# Fitting a helical minibinder to a DUF2147 domain-containing protein

The starting design was a 94-residue helical minibinder directed at a DUF2147 domain-containing protein from Alphaproteobacteria.

Target sequence: MHQMKCVPFAVVVGLTALAGSASAAPSRGVFGHWLTDDGAGIVEVKRCGASLCGTLVRVLDPKAPAHDINNPDASLRGRPLVGVPIIYGMHPDGDGWKGGRAYDPKAGRSYRASLALGEKGRLDVTGCILFLCQTKHWTRVAEESGR

Starting design: MEEAEKRFEELLDKAIQKLTEEEFKELIEFRESMERTDGDPEEFFAVLGKLIKPAFDSEEAEAVIAFIASMSTEELREFMKETFDRALERRLRQ

Here is the predicted structure of the unmutated complex.
């Protein structure tokens, strides 16, 4: 009855099958490497202390600048785009993470943010500015060192 | 359409004055990011519509939204620099 039940049929079938056999499959929840919804980059989500951190580890958009040029803090605009914090300040809340920020280097602004696992193993990233909220769906990707 | 523009300006000012301190800082950051990135006017007006909508009844909202929707990209850019920024500055002086 709870949870982030997105599809009733999948929940019913998945509850039995996944609880029995698939629990041995690696499920890292919100942690891991995620392709952003626009395909522009890969964000690594990992725990950092009691919080959760998402770091831009790969830039895939060929038009992206090499540096964080749109940052609101002028002193940070010279830093490489790879390594920039994308998700920060989160704390656990139920099945998800809330109360944090998501930074979009292209827009040069951050959003009040929350994270949760969504349908089909995607990461639902919700960002709000003022009264406007949007949920983006990121796709899990294989972990690749040095790419 | 001068009536709608003047009424829109009044409602905008009222809505900005009602923002919490945190909401107002968020609005300032949003406006500044739009300038830094030459941002999409449609995104600006989505935020603006959400800001204004609770400040007035549905009849006025409809007229004001129609007024906004009639503006070209150039008119929207001028509105941001002339009308919207003045409303922000009025609150900043408080």

Every structure and every verdict on binding here came from computation, not from experiment.

The binder presented its second and third helices to the target. Its Leu19, Glu23, Leu27, Val47 and Leu51 gathered around a hydrophobic target loop bearing Leu130 and Phe131. Binder Glu26 and Glu43 formed salt bridges with target Arg112 and Arg109, respectively, while binder Phe30 lay against Arg109 and Ile129 and Ser33 hydrogen-bonded to Arg109. Farther along helix 2, Arg36 and Thr37 met the target loops around Asn70 and Ala107.

Each variant was made from, and compared with, the best design so far, called the working design.

## E26N

E26N ranked worse than the starting design. In helix 2, Glu26 had paired with target Arg112, hydrogen-bonded to the Leu130 backbone and rested against Ile129 and Leu130. The variant could not be placed reliably on the target. Asparagine is shorter and uncharged, so the loss of the salt bridge was a likely cause.

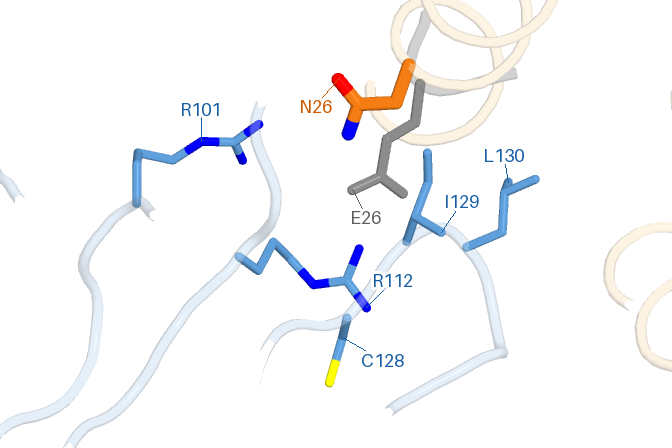
E26N overlaid on the earlier pose near target Arg112, Ile129 and Leu130, with the old side chain gray, the new one orange and target residues blue. Only one of the repeated predictions is pictured each time, with dashes for its possible hydrogen bonds; only those that persist from model to model count as bonds in the text.

## R36D

R36D was expected to hurt binding. Binder Arg36 had donated hydrogen bonds to the backbone of target Asn70 and Gly108 and leaned on Pro72, despite the nearby positive charge of target Arg77. Aspartate removed that repulsion but cannot donate such bonds, and no dependable binding mode emerged.

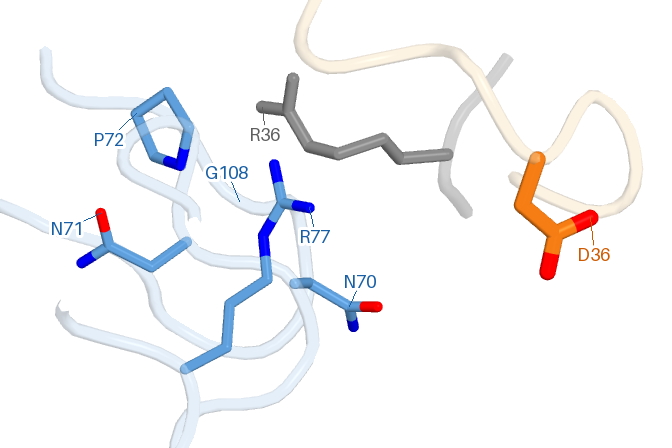
R36D overlaid on the earlier pose, with target Asn70, Pro72, Arg77 and Gly108.

## V47L

With V47L, the design ranked worse. Val47, in helix 3, had touched target Leu130, whereas the leucine variant's position on the target was uncertain. Leucine is just as hydrophobic, so its extra length or different branching may have been the difficulty.

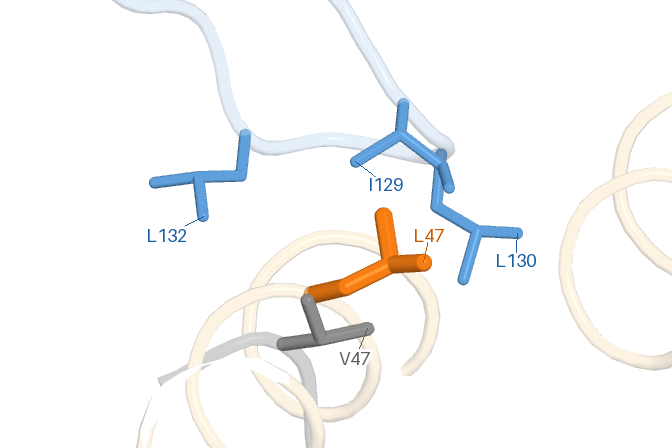
V47L overlaid on the earlier pose, beside target Ile129, Leu130 and Leu132.

## R36V

The R36V variant ranked worse and gave no trustworthy complex. Valine might suit a nonpolar neighbor such as target Pro72, but it has neither the reach nor the hydrogen-bond donors with which arginine had engaged the target backbone.

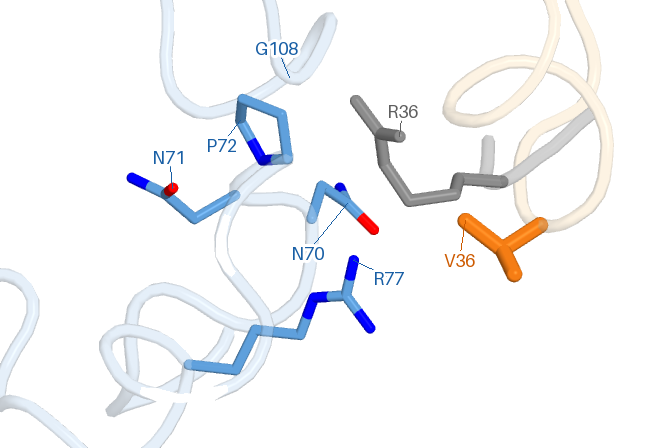
R36V overlaid on the earlier pose, near target Asn70, Pro72 and Gly108.

## E23F and E26Y

Together, E23F and E26Y were expected to hurt. Binder Glu23 had lain against target Phe131, and aromatic rings could in principle have covered more of that hydrophobic loop, but the docking became uncertain. Tyrosine could not preserve Glu26's salt bridge to target Arg112, which may have mattered, although the two edits' effects could not be separated.

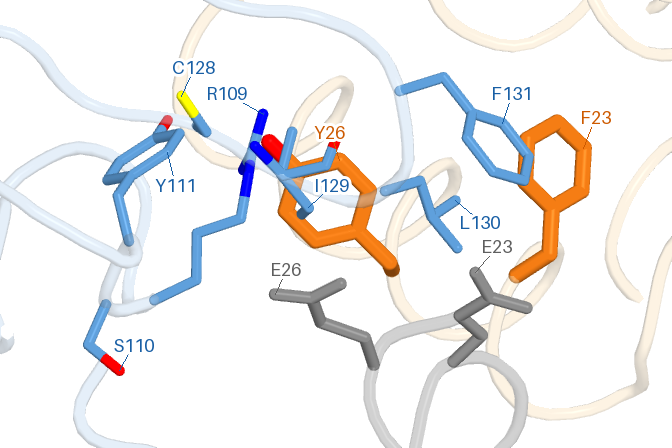
E23F and E26Y overlaid on the earlier pose, around target Ile129, Leu130 and Phe131.

## R36E

R36E also ranked worse, with no well-defined placement. Glutamate is longer than aspartate and complementary in charge to target Arg77, yet it too cannot donate to backbone carbonyls. Arginine's hydrogen bonds apparently outweighed the cost of sitting near another positive charge.

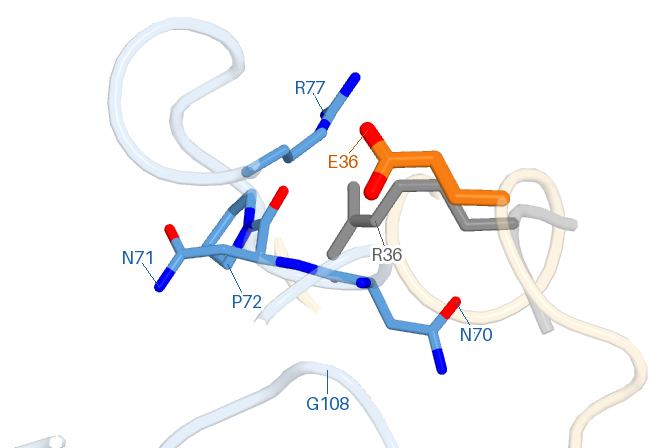
R36E overlaid on the earlier pose, with target Asn70, Arg77 and Gly108.

## L27I

L27I left the ranking about the same. Isoleucine kept the contact that this helix 2 leucine had made with target Leu130, and elsewhere binder Glu43 gained a hydrogen bond to target Tyr111. Either aliphatic shape seemed acceptable, and the edit was not carried forward.

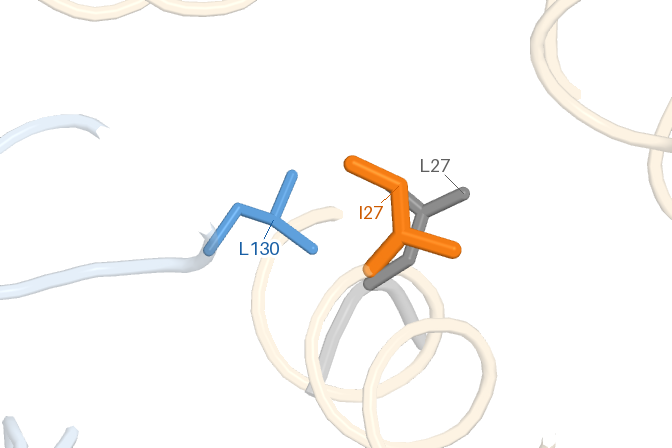
L27I next to target Leu130.

## A46S

A46S was expected to hurt. Ala46, in helix 3, had made no lasting contact with the target, yet the serine variant lacked a reliable pose. The contacts did not explain this, though serine is generally less favorable in a helix than alanine.

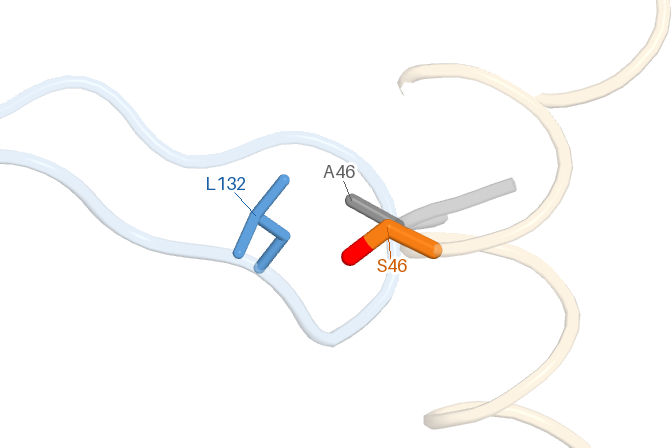
A46S overlaid on the earlier pose, near target Leu132.

## P54M and F67Y

The combination of P54M and F67Y ranked far better and became the working design. Binder Pro54 had no steady target contact, but Met54 reached target Phe131. Methionine offers a flexible nonpolar surface to an aromatic ring, and replacing proline may also have regularized helix 3. Position 67, in helix 4, made no steady target contact as either residue. The methionine offered the more visible explanation, but neither edit was tested alone.

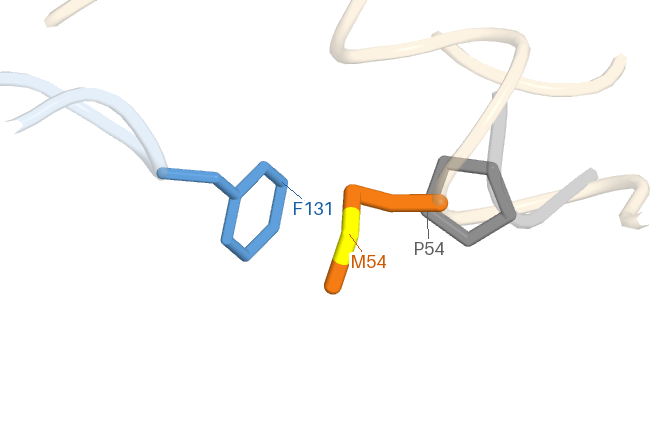
P54M beside target Phe131.

## K50I

Against the new working design, K50I ranked far worse. Binder Lys50, in helix 3, lay along both Phe131 and Leu132 of the target. Isoleucine retained only the Leu132 contact, and the binder adopted a different pose. Lysine's long hydrocarbon stem probably spanned this surface in a way that a short, branched side chain could not.

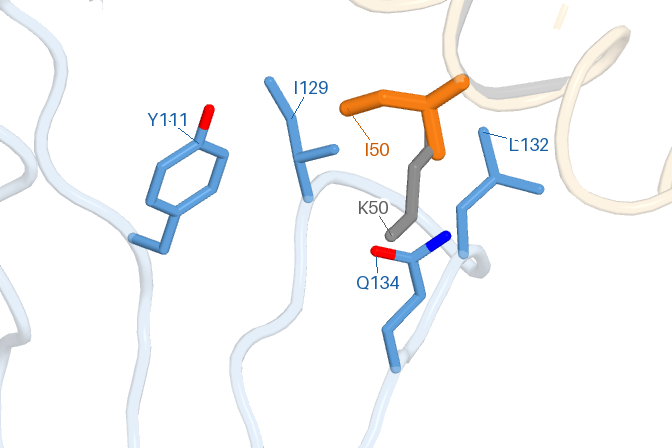
K50I with the old binder overlaid on the new pose, near target Tyr111, Ile129, Leu132 and Gln134.

## T37Y

T37Y was expected to hurt considerably. Binder Thr37 had nestled against target Asn70 and Ala107, and with tyrosine no convincing complex was found. The large ring may have crowded the loops that the compact threonine had fitted between.

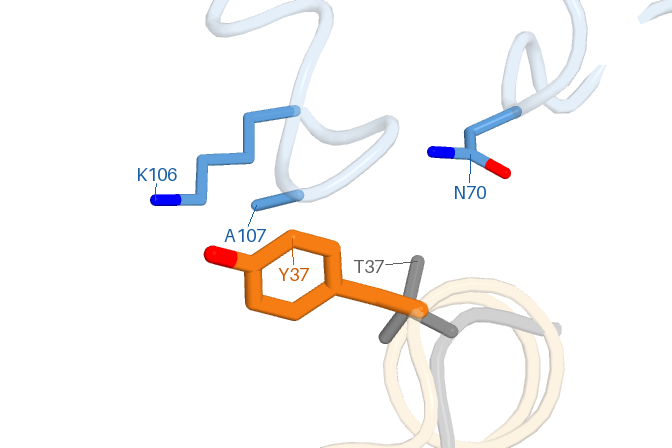
T37Y overlaid on the earlier pose, with target Asn70, Lys106 and Ala107.

## E43Y

E43Y ranked better and was carried forward. It exchanged a salt bridge between helix 3 and target Arg109 for a nonpolar contact with Val7, near the target's N-terminus. Elsewhere, binder Leu19 gained a contact with target Phe131, while Glu23 lost one with Leu130. The salt bridge was thus dispensable, and added hydrophobic contact may have more than repaid its loss.

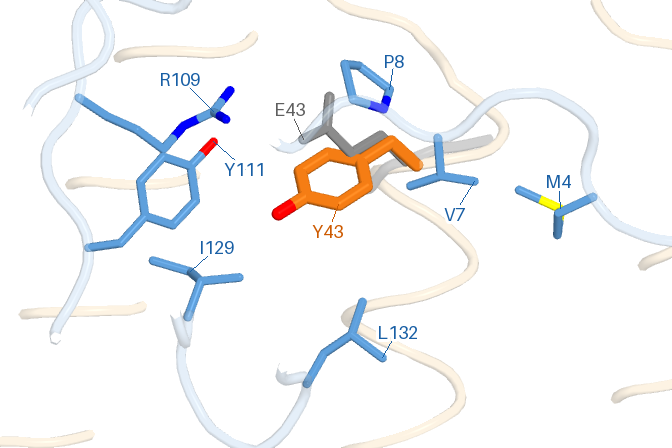
E43Y with the old binder overlaid on the new pose, among target Val7, Arg109, Tyr111 and Leu132.

## R36M and Y43W

Pairing R36M with Y43W gave a variant that ranked far worse and could not be positioned with confidence. Methionine lacks the donors Arg36 had offered to the backbone of target Asn70 and Gly108, and tryptophan is bulkier than the Tyr43 that had touched target Val7. The earlier edits at position 36 made the loss of arginine a plausible cause, leaving tryptophan's own effect unknown.

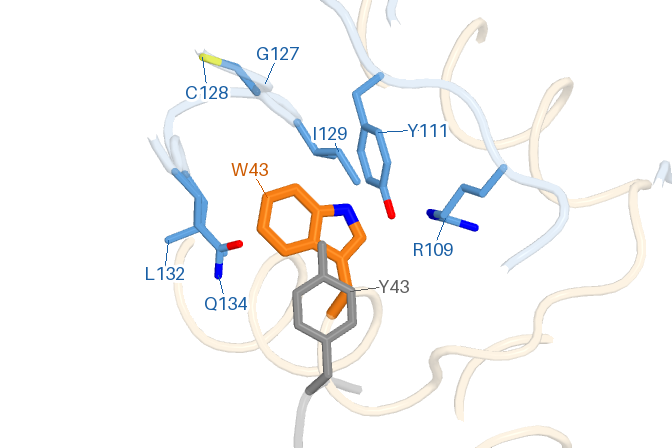
Y43W near target Arg109, Tyr111, Ile129 and Leu132.

## V47L revisited

Applied to the current working design, V47L again ranked worse. Valine had only grazed target Ile129, Leu130 and Leu132, whereas leucine settled against the latter two. Binder Glu23 and Leu51 also gained contacts with Leu130, and Tyr43 with Leu132. These additions did not account for the result, and they showed that more contact need not mean a better predicted fit.

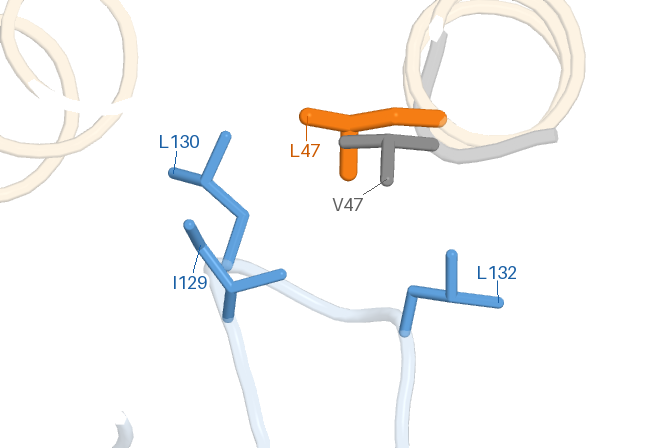
V47L among target Ile129, Leu130 and Leu132.

## E26Q

E26Q was expected to hurt badly, and it left the binding mode unresolved. Glutamine nearly matches glutamate in size and can still form hydrogen bonds, but it cannot make a salt bridge with target Arg112. Alongside the asparagine result, this suggested that position 26 needed its negative charge.

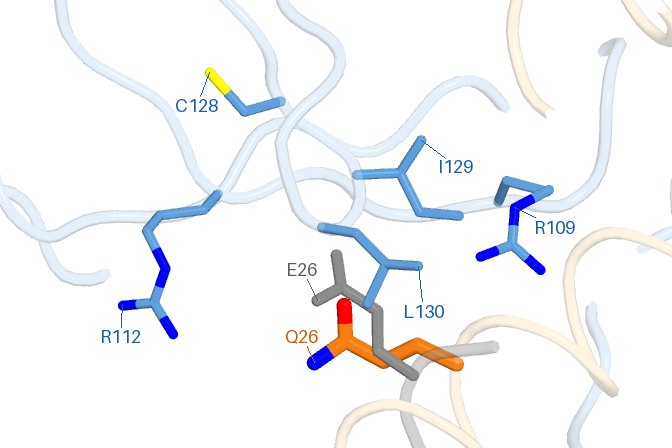
E26Q near target Arg112, Ile129 and Leu130.

## E23Q

E23Q was expected to help, and it entered the working design. The contact made by this helix 2 residue shifted from target Phe131 to Leu130. Binder Val47 gained a contact with Ile129, while Leu19 lost its contact with Phe131 and Ser33 no longer pressed against Arg109. Unlike Glu26, Glu23 had no salt bridge to lose, and a neutral amide was probably easier to accommodate beside the hydrophobic loop.

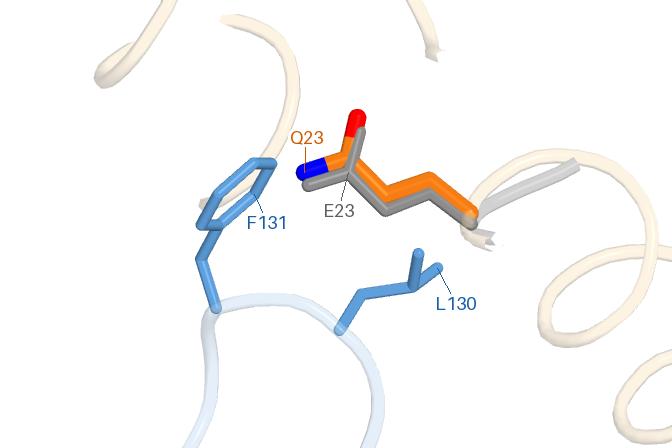
E23Q beside target Leu130 and Phe131.

## E22D

E22D made no appreciable difference to the ranking and was not kept. Neither glutamate nor aspartate at this helix 2 position engaged the target steadily, consistent with indifference to a shorter side chain of the same charge.

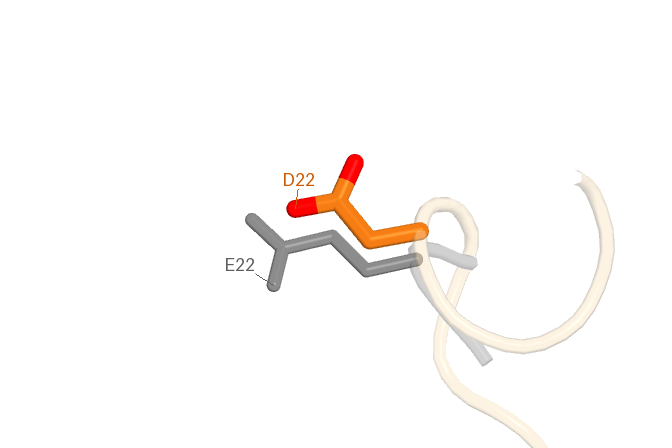
E22D, with no target residue close enough to be drawn.

## The final design

The best design overall carried E23Q, E43Y, P54M and F67Y. It ranked far better than the start, and its interface was predicted with confidence. In this model, binder Tyr43 rested against target Leu132 rather than Val7, so the Val7 contact was not a lasting feature.

Final sequence: MEEAEKRFEELLDKAIQKLTEEQFKELIEFRESMERTDGDPEYFFAVLGKLIKMAFDSEEAEAVIAYIASMSTEELREFMKETFDRALERRLRQ

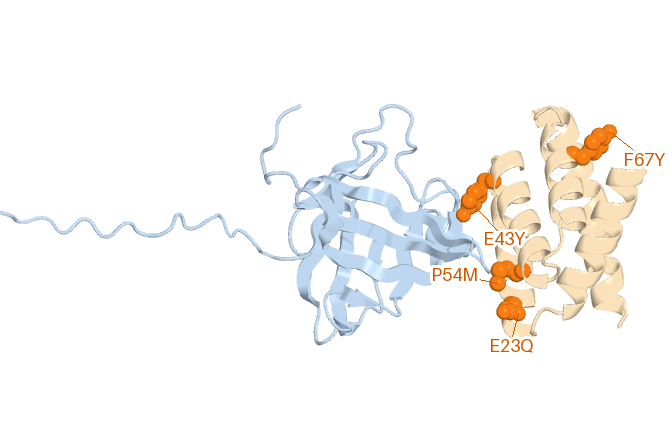
The whole final complex, with the target pale blue, the binder pale orange and side chains that differ from the start as orange spheres.

## What the target wants from a binder

The predictions favored two polar anchors on binder helix 2: a glutamate at position 26 to pair with target Arg112, and an arginine at 36 to hydrogen-bond to the backbone of Asn70 and Gly108. Between them, binder Phe30 and Ser33 engaged target Arg109, and beyond them a compact Thr37 suited the neighboring loops.

Around the target's hydrophobic stretch from Ile129 to Leu132, the predictions favored well-fitted, mostly uncharged side chains. These were glutamine at binder position 23, leucine or isoleucine at 27, tyrosine at 43, valine at 47 and the long stem of lysine at 50. Leu51 and Met54 covered target Phe131, although methionine's benefit was seen only together with Tyr67.

The predictions argued against neutralizing Glu26, replacing Arg36 to relieve its apparent charge clash, enlarging Thr37 or Val47, exchanging Lys50 for a short branched residue, and putting serine in place of Ala46.